# Editing a minibinder against acylphosphatase

The target was an acylphosphatase from Actinomycetota.

Target sequence: MHDVVARSLVVRGRVQGVNYRAWLGERARARGVQGWAANAADGSVEVWLQGAADAVAQVERAARQGPPWGSVDSVQATDADPREVDGFQRR

Starting binder sequence: SEEDEEDEDDPFDFETARDFLGLSDEDLRLYESMSRRNQRRLLRRMGRILVRNADALHARPRAAKRRVRRQMERATRRFAARPGDGGGEAAAAQ

This is the structural model for those sequences.
């Protein structure tokens, strides 16, 4: 509860055109996780998750599952340094 | 209109919604009859409906799909009836 962590994800699969960013945002906001999700030109979704370690882990688990109407093939995740962010944004 | 806000949304693919929910050929024809602007607005509405119901779709897919499909059909008819899209050739076909 005291430490803020940040995770940077690259999510690949059928993840654009399926409202992935909005779907993940709902889950992030419900758990107090901040960050953003952005569509990349290569078809992936780039994700920043920041907040309490347990909440970030839960949202990252959701990011790997994806919405029922899409599919996630792989997720590349790395630790990152926390930054100033406000809420969860679609970029 | 003077302020076209280019929302860099990830609009939901109509075919994905159709395949996932089993939307009818009538719904497809209504969608195809709309302007591109109204198609984008409908797809944004459909995406919101799916996201708000994602937990139910995971847990109780059959019942949730029926409920969500009805919401989608209602939204599709509403957007097809917007001013400027008057009646067209959507009449009963063979």
């Amino acid at each position: 509860m005291h430490d803020v962590v940040a995770r940077s994800l690259v999510v690949r699969g059928r993840v654009q055109g399926v409202n992935y960013r909005a779907w993940l945002g709902e889950r992030a906001r419900a758990r107090g996780v901040q960050g953003w999700a952005a569509n990349a030109a290569d078809g992936s979704v780039e994700v920043w998750l920041q907040g309490a370690a347990d909440a970030v882990a839960q949202v990252e688990r959701a990011a790997r599952q994806g919405p029922p109407w899409g599919s996630v093939d792989s997720v590349q995740a790395t630790d990152a340094d926390p930054r100033e962010v406000d809420g969860f944004q679609r970029r | 209109s003077e302020e076209d806000e280019e929302d860099e949304d990830d609009p939901f693919d109509f075919e994905t919604a159709r395949d996932f929910l089993g939307l009818s050929d009538e719904d497809l024809r209504l969608y195809e009859s709309m302007s591109r602007r109204n198609q984008r607005r409908l797809l944004r509405r459909m995406g919101r409906i799916l996201v708000r119901n994602a937990d139910a779709l995971h847990a109780r897919p059959r019942a949730a799909k029926r409920r969500v499909r009805r919401q989608m059909e209602r939204a599709t008819r509403r957007f097809a009836a917007r001013p400027g899209d008057g009646g067209g050739e959507a009449a009963a076909a063979q």

All structures and binding effects described here were predicted by computation, and none was measured in a laboratory.

## Design 1

F20R+L50F ranked worse than the starting binder, which remained the incumbent. Binder Phe20 had rested against target Pro68 and Trp69, and binder Leu50 against the same tryptophan. The edited binder could not be placed reliably, but adding charge and bulk may have disturbed this nonpolar cluster.

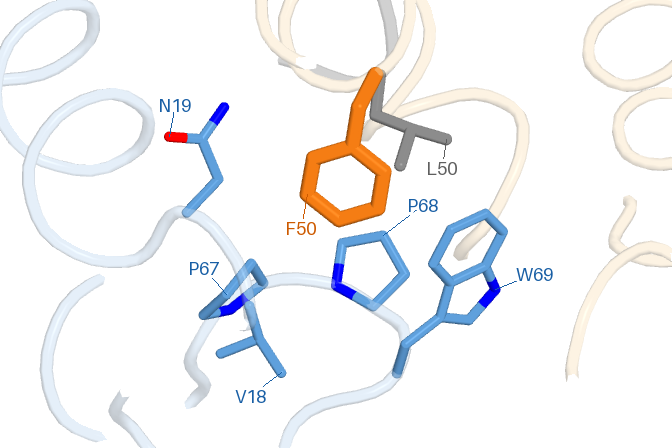
L50F is shown with the old side chain in gray, the new one in orange, and target Val18, Asn19, Pro67, Pro68 and Trp69 in blue. The close-ups each come from a single predicted structure, whose polar contacts are dashed; a bond that most other predictions lack is treated as absent in the text.

## Design 2

With E8Y+L50I, computed binding went down. Binder Glu8 had only grazed target Arg21, whereas Leu50 had packed against target Trp69. The new contacts were uncertain. Isoleucine branches closer to the backbone than leucine and may have fitted the ring less well.

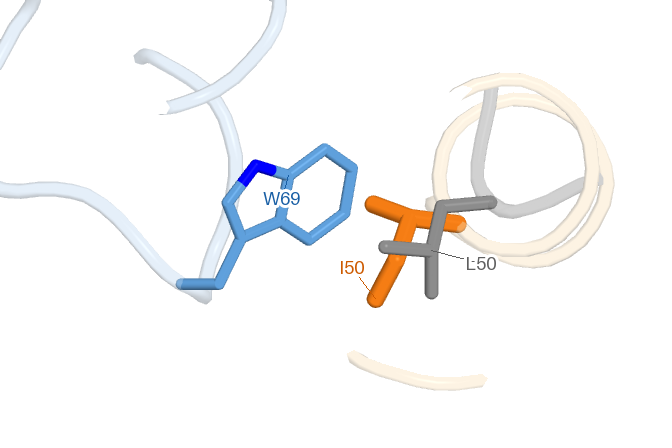
L50I is shown beside target Trp69.

## Design 3

F20R+G47N was predicted to diminish binding sharply. The edits removed the binder's aromatic ring from target Pro68 and Trp69 and added a side chain at Gly47, whose backbone had hydrogen-bonded to target Asn19. No dependable binding arrangement emerged, and either edit could have contributed.

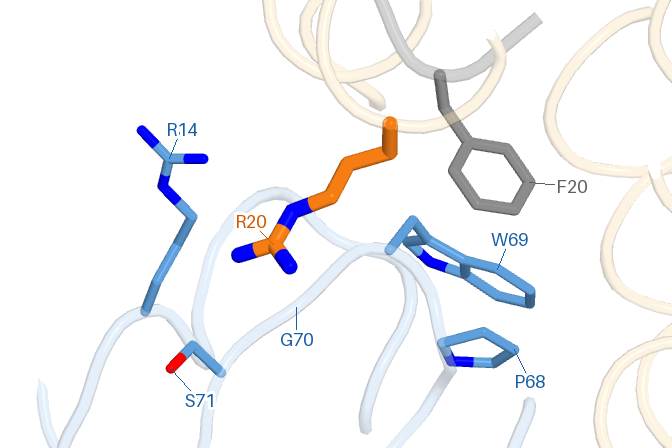
F20R is shown with target Arg14, Pro68, Trp69, Gly70 and Ser71.

## Design 4

D10N+V51Y ranked worse than the incumbent. In a binder loop, Asp10 had contacted target Gln16 and hydrogen-bonded to the Gly17 backbone. In the binder's fourth helix, Val51 had lain against target Trp23 and Glu26. Lost charge and added bulk were both possible causes, but the complex was too uncertain to tell.

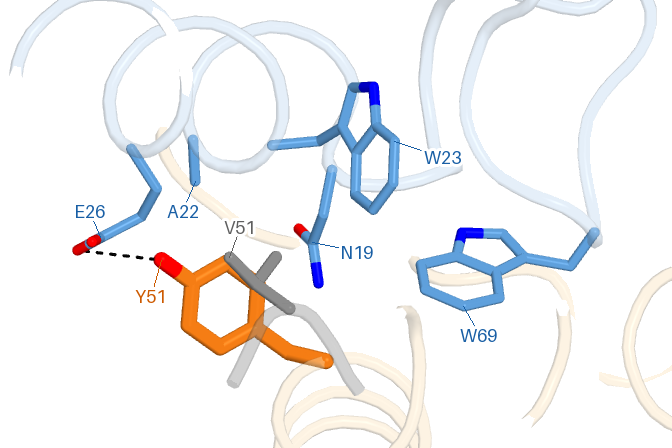
V51Y is shown among target Asn19, Ala22, Trp23, Glu26 and Trp69.

## Design 5

Computed binding went down with D10T+V51Y, and the binder's placement was again unresolved. Tyrosine may have been too large beside target Trp23 and Glu26, although both designs containing it also lacked binder Asp10.

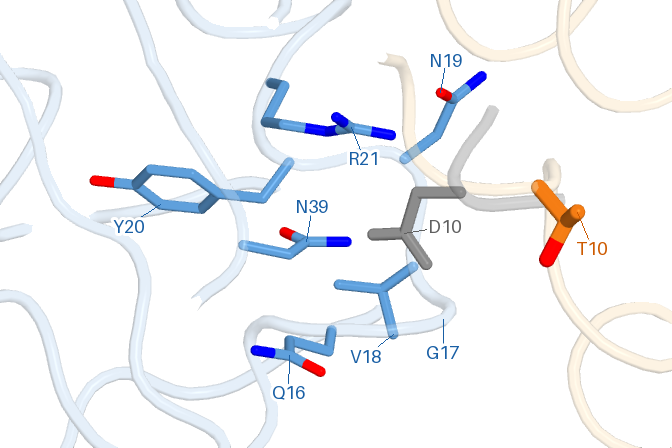
D10T is overlaid on the incumbent's pose, near target Gln16, Gly17, Asn19 and Arg21.

## Design 6

F12I+R36A was predicted to boost binding, and both edits entered the incumbent. Binder Phe12 had contacted target Val18, Asn19 and Trp69, and Ile12 kept the two nonpolar partners. Binder position 36 had no stable target contact before or after. A smaller hydrophobic residue may have suited the loop, but the contacts did not explain the gain.

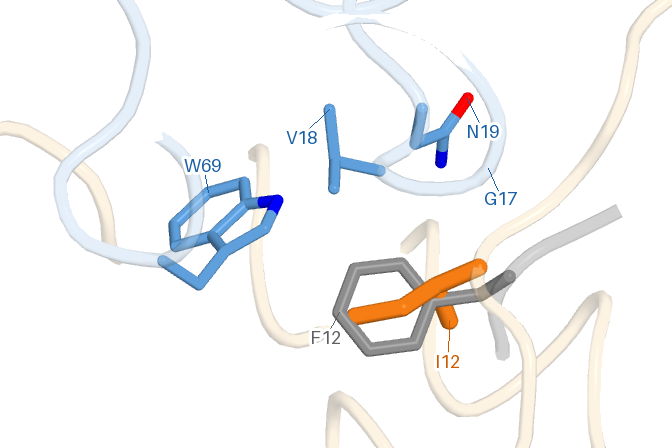
F12I is shown with target Gly17, Val18, Asn19 and Trp69.

## Design 7

I12D+F20R ranked far worse than the new incumbent. Binder Ile12 and Phe20 had together covered target Val18, Pro68 and Trp69. The new geometry was unreliable, but two charged side chains, costly to remove from water, probably suited this nonpolar surface poorly.

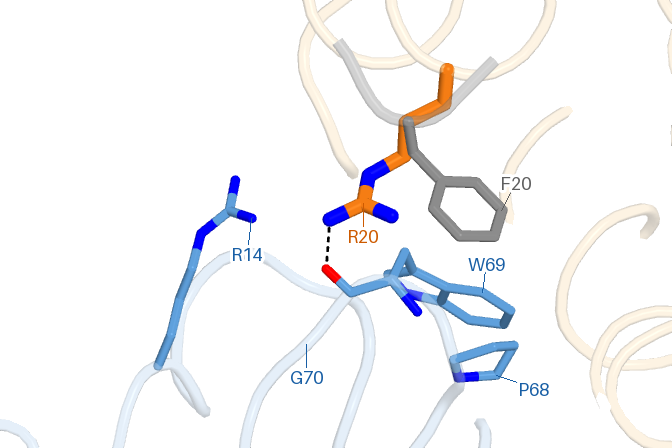
F20R is shown near target Arg14, Pro68, Trp69 and Gly70.

## Design 8

D10S+L50F was predicted to diminish binding. In the incumbent, Asp10 touched target Gln16 and hydrogen-bonded to the Gly17 backbone and Asn39. The shorter Ser10 merely brushed target Asn19, Arg21 and Asn39. Binder Phe50 still met target Trp69, so the lost hydrogen bonds offered the more visible explanation.

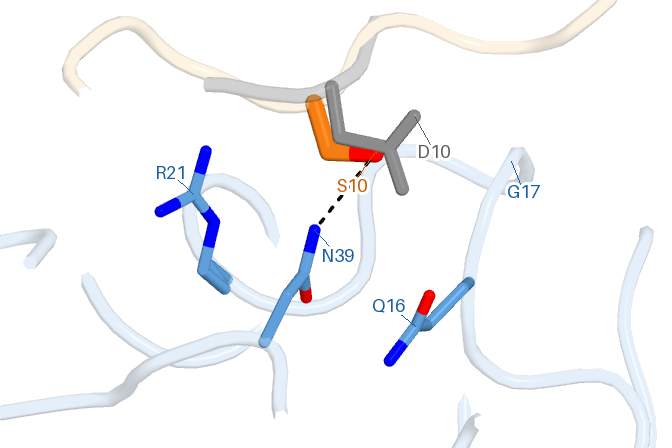
D10S is shown with target Gln16, Gly17, Arg21 and Asn39.

## Design 9

With D10A+L50I, computed binding went down steeply. Alanine lacked the carboxylate that binder Asp10 had presented near target Gly17 and Asn39, while isoleucine reshaped the side chain facing target Trp69. Neither new residue could be located with confidence.

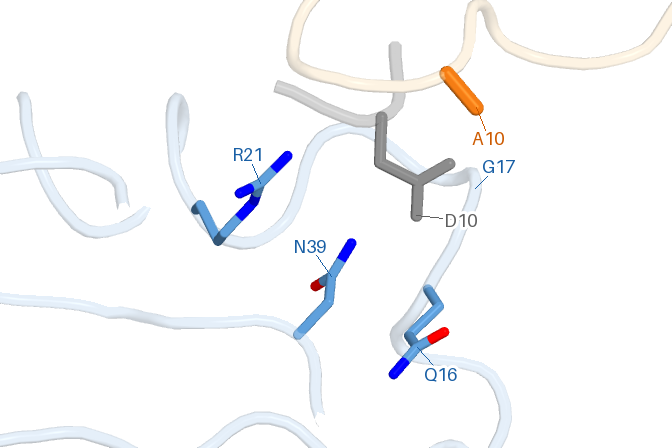
D10A is shown beside target Gln16, Gly17, Arg21 and Asn39.

## Design 10

D55P+H58D ranked worse. Binder Asp55 had formed a salt bridge with target Arg27, whereas Pro55 made no lasting contact and may have distorted the fourth helix. Binder His58 had packed against and hydrogen-bonded to target Gln65, but Asp58 only skimmed target Pro68. Elsewhere, binder Ile12 lost its contact with target Val18.

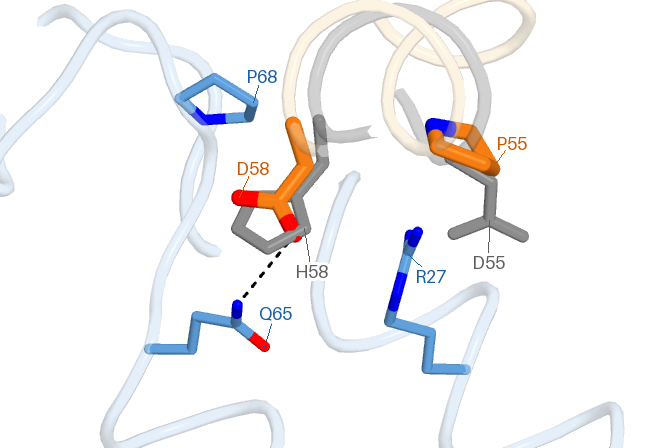
D55P+H58D is shown with target Arg27, Gln65 and Pro68.

## Design 11

E3K+F20I was predicted to diminish binding greatly, and it gave no trustworthy complex. Binder Glu3 had made no consistent contact, so removal of the Phe20 ring from target Pro68 and Trp69 was the likelier cause.

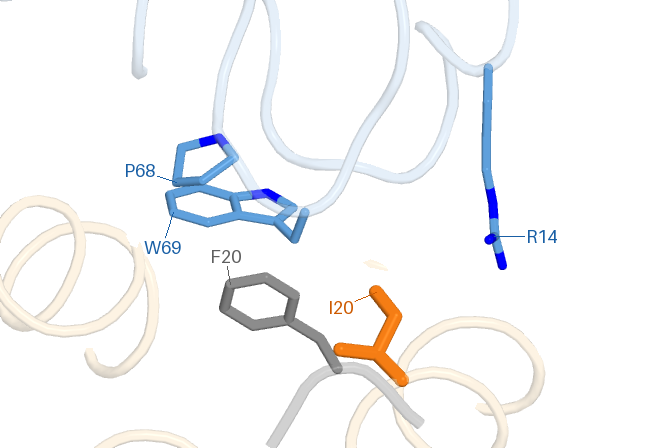
F20I is shown near target Arg14, Pro68 and Trp69.

## Design 12

F20I+L50V ranked far worse than the incumbent. Both edits shrank binder side chains that had pressed against target Trp69. They may have left its ring poorly covered, although the new contacts could not be established.

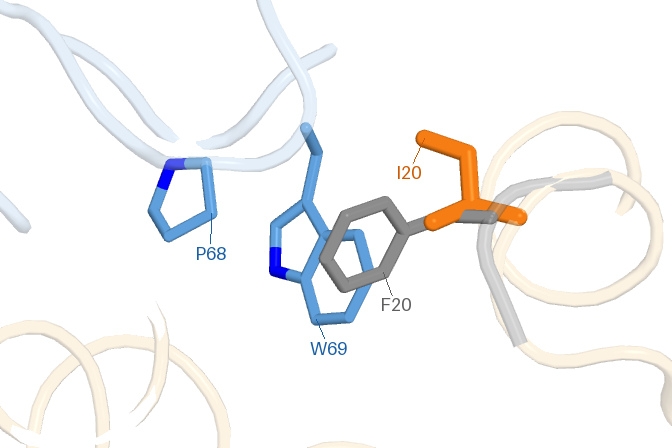
F20I is shown beside target Pro68 and Trp69.

## Design 13

Computed binding went up with H58R+T76I, and this design became the incumbent. Binder Arg58 gave up histidine's hydrogen bond to target Gln65, but packed against Gln65 and Pro68 and hydrogen-bonded to the Gly66 backbone. Binder Ile12 lost its contact with target Val18. Arginine's longer reach plausibly helped, since binder position 76 made no regular contact in either form, but the edits were not tested separately.

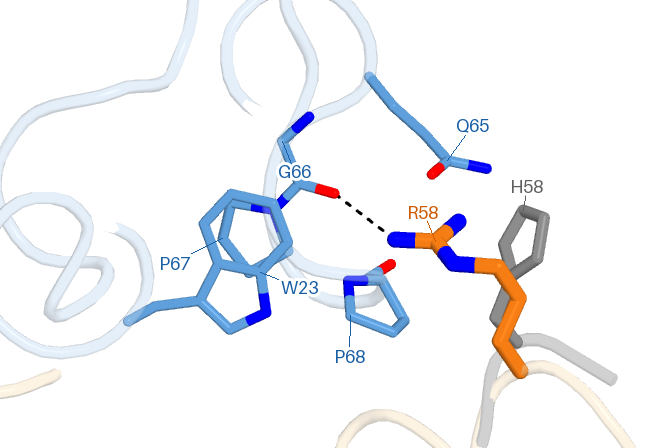
H58R is shown with target Trp23, Gln65, Gly66, Pro67 and Pro68.

## Design 14

F20I+R48V ranked far worse. Binder Ile20 kept phenylalanine's contact with target Trp69 but not with Pro68, and the backbone hydrogen bond between binder Asp13 and target Gly17 disappeared. Binder position 48 only grazed target Asn19 before and after, again suggesting that the ring at position 20 mattered.

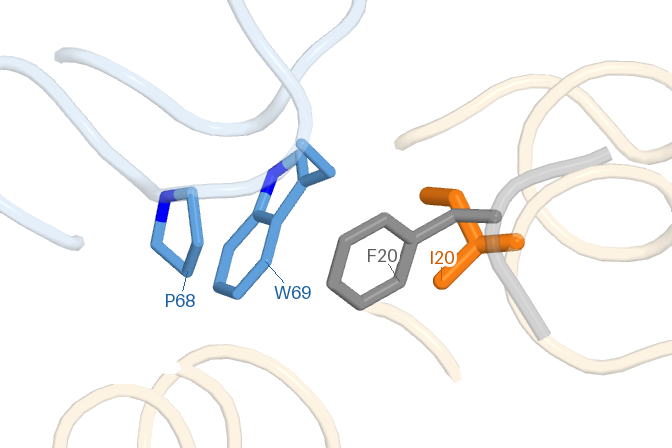
F20I is shown with target Pro68 and Trp69.

## Design 15

With E8D+I12Y, computed binding went down markedly. Binder position 8 kept a backbone hydrogen bond to target Arg21, and Tyr12 touched target Val18 and Trp69, where isoleucine had touched only the latter. These contacts did not account for the drop.

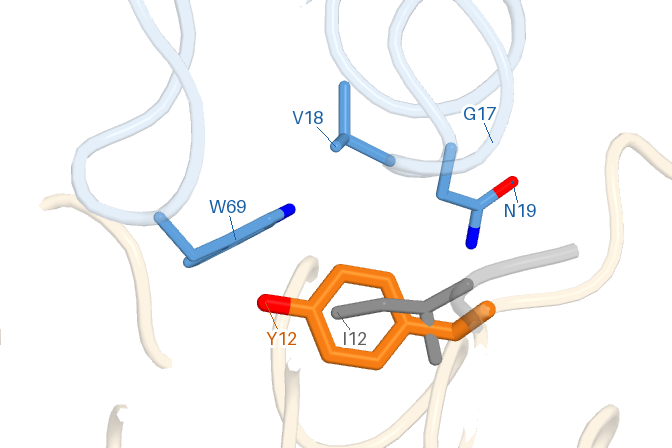
I12Y is shown among target Gly17, Val18, Asn19 and Trp69.

## Design 16

D13P+A54M was predicted to diminish binding severely, leaving the binder's position undefined. Proline has no amide hydrogen and restricts the backbone, so it may have broken the pairing of binder Asp13 with target Gly17. Methionine may have crowded target Trp69, against which the binder's small Ala54 had sat.

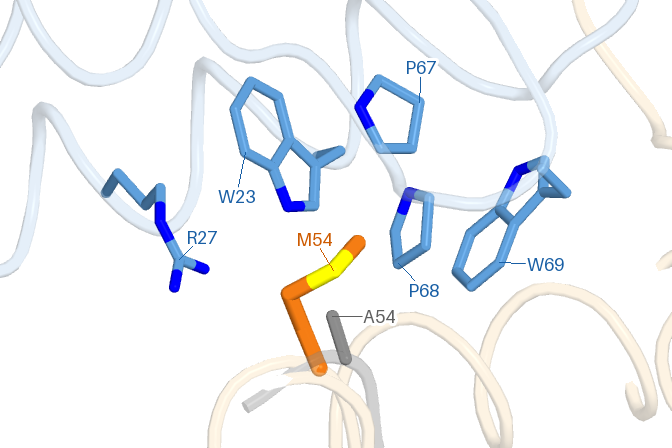
A54M is shown with target Trp23, Arg27, Pro67, Pro68 and Trp69.

## Design 17

P11V+T16I ranked better, and both edits were carried forward. In the binder's second helix, Thr16 had hydrogen-bonded to target Arg14, whereas Ile16 packed against Arg14 and Val18. Binder Val11, like the proline before it, only brushed target Gly17, Val18 and Asn19.

Nearby, binder Asp10 gained a salt bridge with target Arg21 and a hydrogen bond from its own backbone to target Asn19. Binder Ile12 exchanged target Trp69 for Val18, and binder Gly47 lost its hydrogen bond to target Asn19. Added nonpolar packing, a loop freed from proline's constraint, or both could have produced the gain.

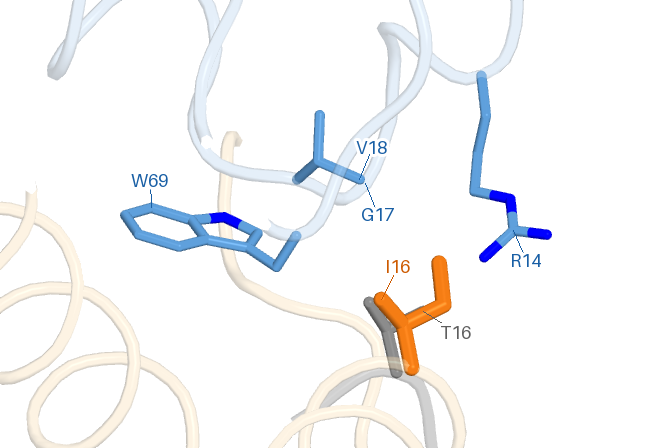
T16I is shown with target Arg14, Gly17, Val18 and Trp69.

## Design 18

E8D+D25E left computed binding essentially unchanged, and the incumbent stayed. Both edits preserved charge at binder positions without stable target contacts, and Asp8 only just reached target Arg21. This tolerance suggested that I12Y had driven the loss in design 15, although the incumbent had since changed.

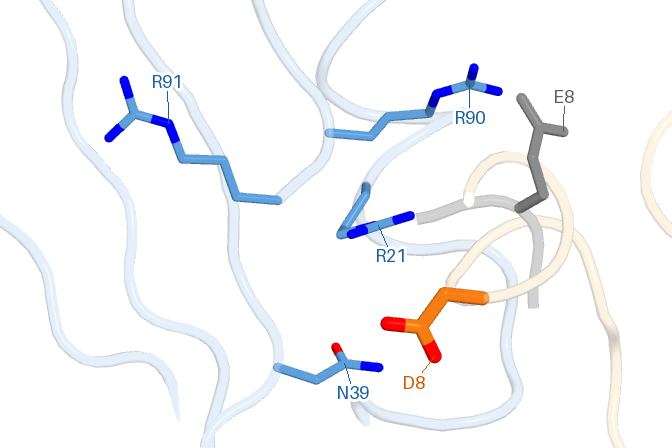
E8D is shown with target Arg21, Asn39, Arg90 and Arg91.

## Design 19

F20Y+R58T ranked about level with the incumbent and was not adopted. Binder Tyr20 preserved the packing against target Pro68 and Trp69, consistent with a preference for an aromatic ring. Binder Thr58 lost the hydrogen bond to target Gly66 and scarcely reached Gln65 and Pro68. Either that loss cost little or tyrosine offset it.

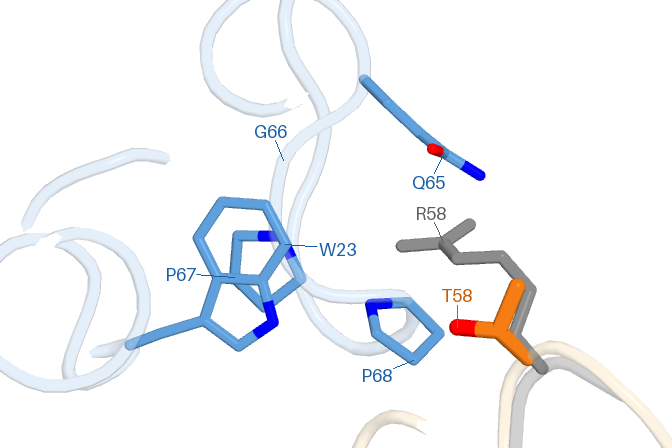
R58T is shown with target Trp23, Gln65, Gly66, Pro67 and Pro68.

## The best design

Design 17 was the best overall. It carried P11V+F12I+T16I+R36A+H58R+T76I, ranked far better than the starting binder and had a confidently predicted interface.

Final sequence: SEEDEEDEDDVIDFEIARDFLGLSDEDLRLYESMSARNQRRLLRRMGRILVRNADALRARPRAAKRRVRRQMERAIRRFAARPGDGGGEAAAAQ

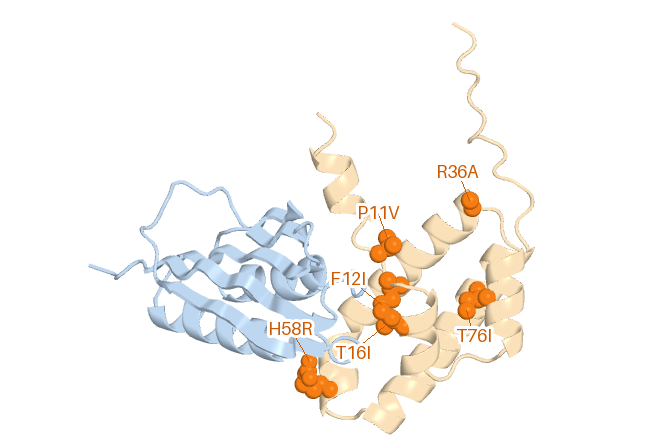
The final complex is shown with the target in pale blue, the binder in pale orange, and side chains that differ from the start as orange spheres.

## What the predictions favored

Because edits came in pairs, preferences at single positions remained inferences. The predictions favored a nonpolar enclosure of target Trp69, formed by binder Phe20, Leu50, Ala54 and Leu57, with an aromatic ring at position 20 also reaching target Pro68. Binder isoleucines at positions 12 and 16 covered target Val18, and the binder's compact Val51 fitted against target Asn19, Trp23 and Glu26.

Polar contacts surrounded this core. Binder Asp7 and Asp10 paired with target Arg21, binder Asp55 with target Arg27, and the backbone of binder Asp13 with that of target Gly17. Binder Arg58 reached the target's Gly66 backbone, although threonine was tolerated there alongside Tyr20.

In the combinations tried, the predictions disfavored arginine or isoleucine at binder position 20, aspartate or tyrosine at 12, replacement of Asp10 or Leu50, larger side chains at 47, 51 or 54, aspartate at 58, and proline at 13 or 55.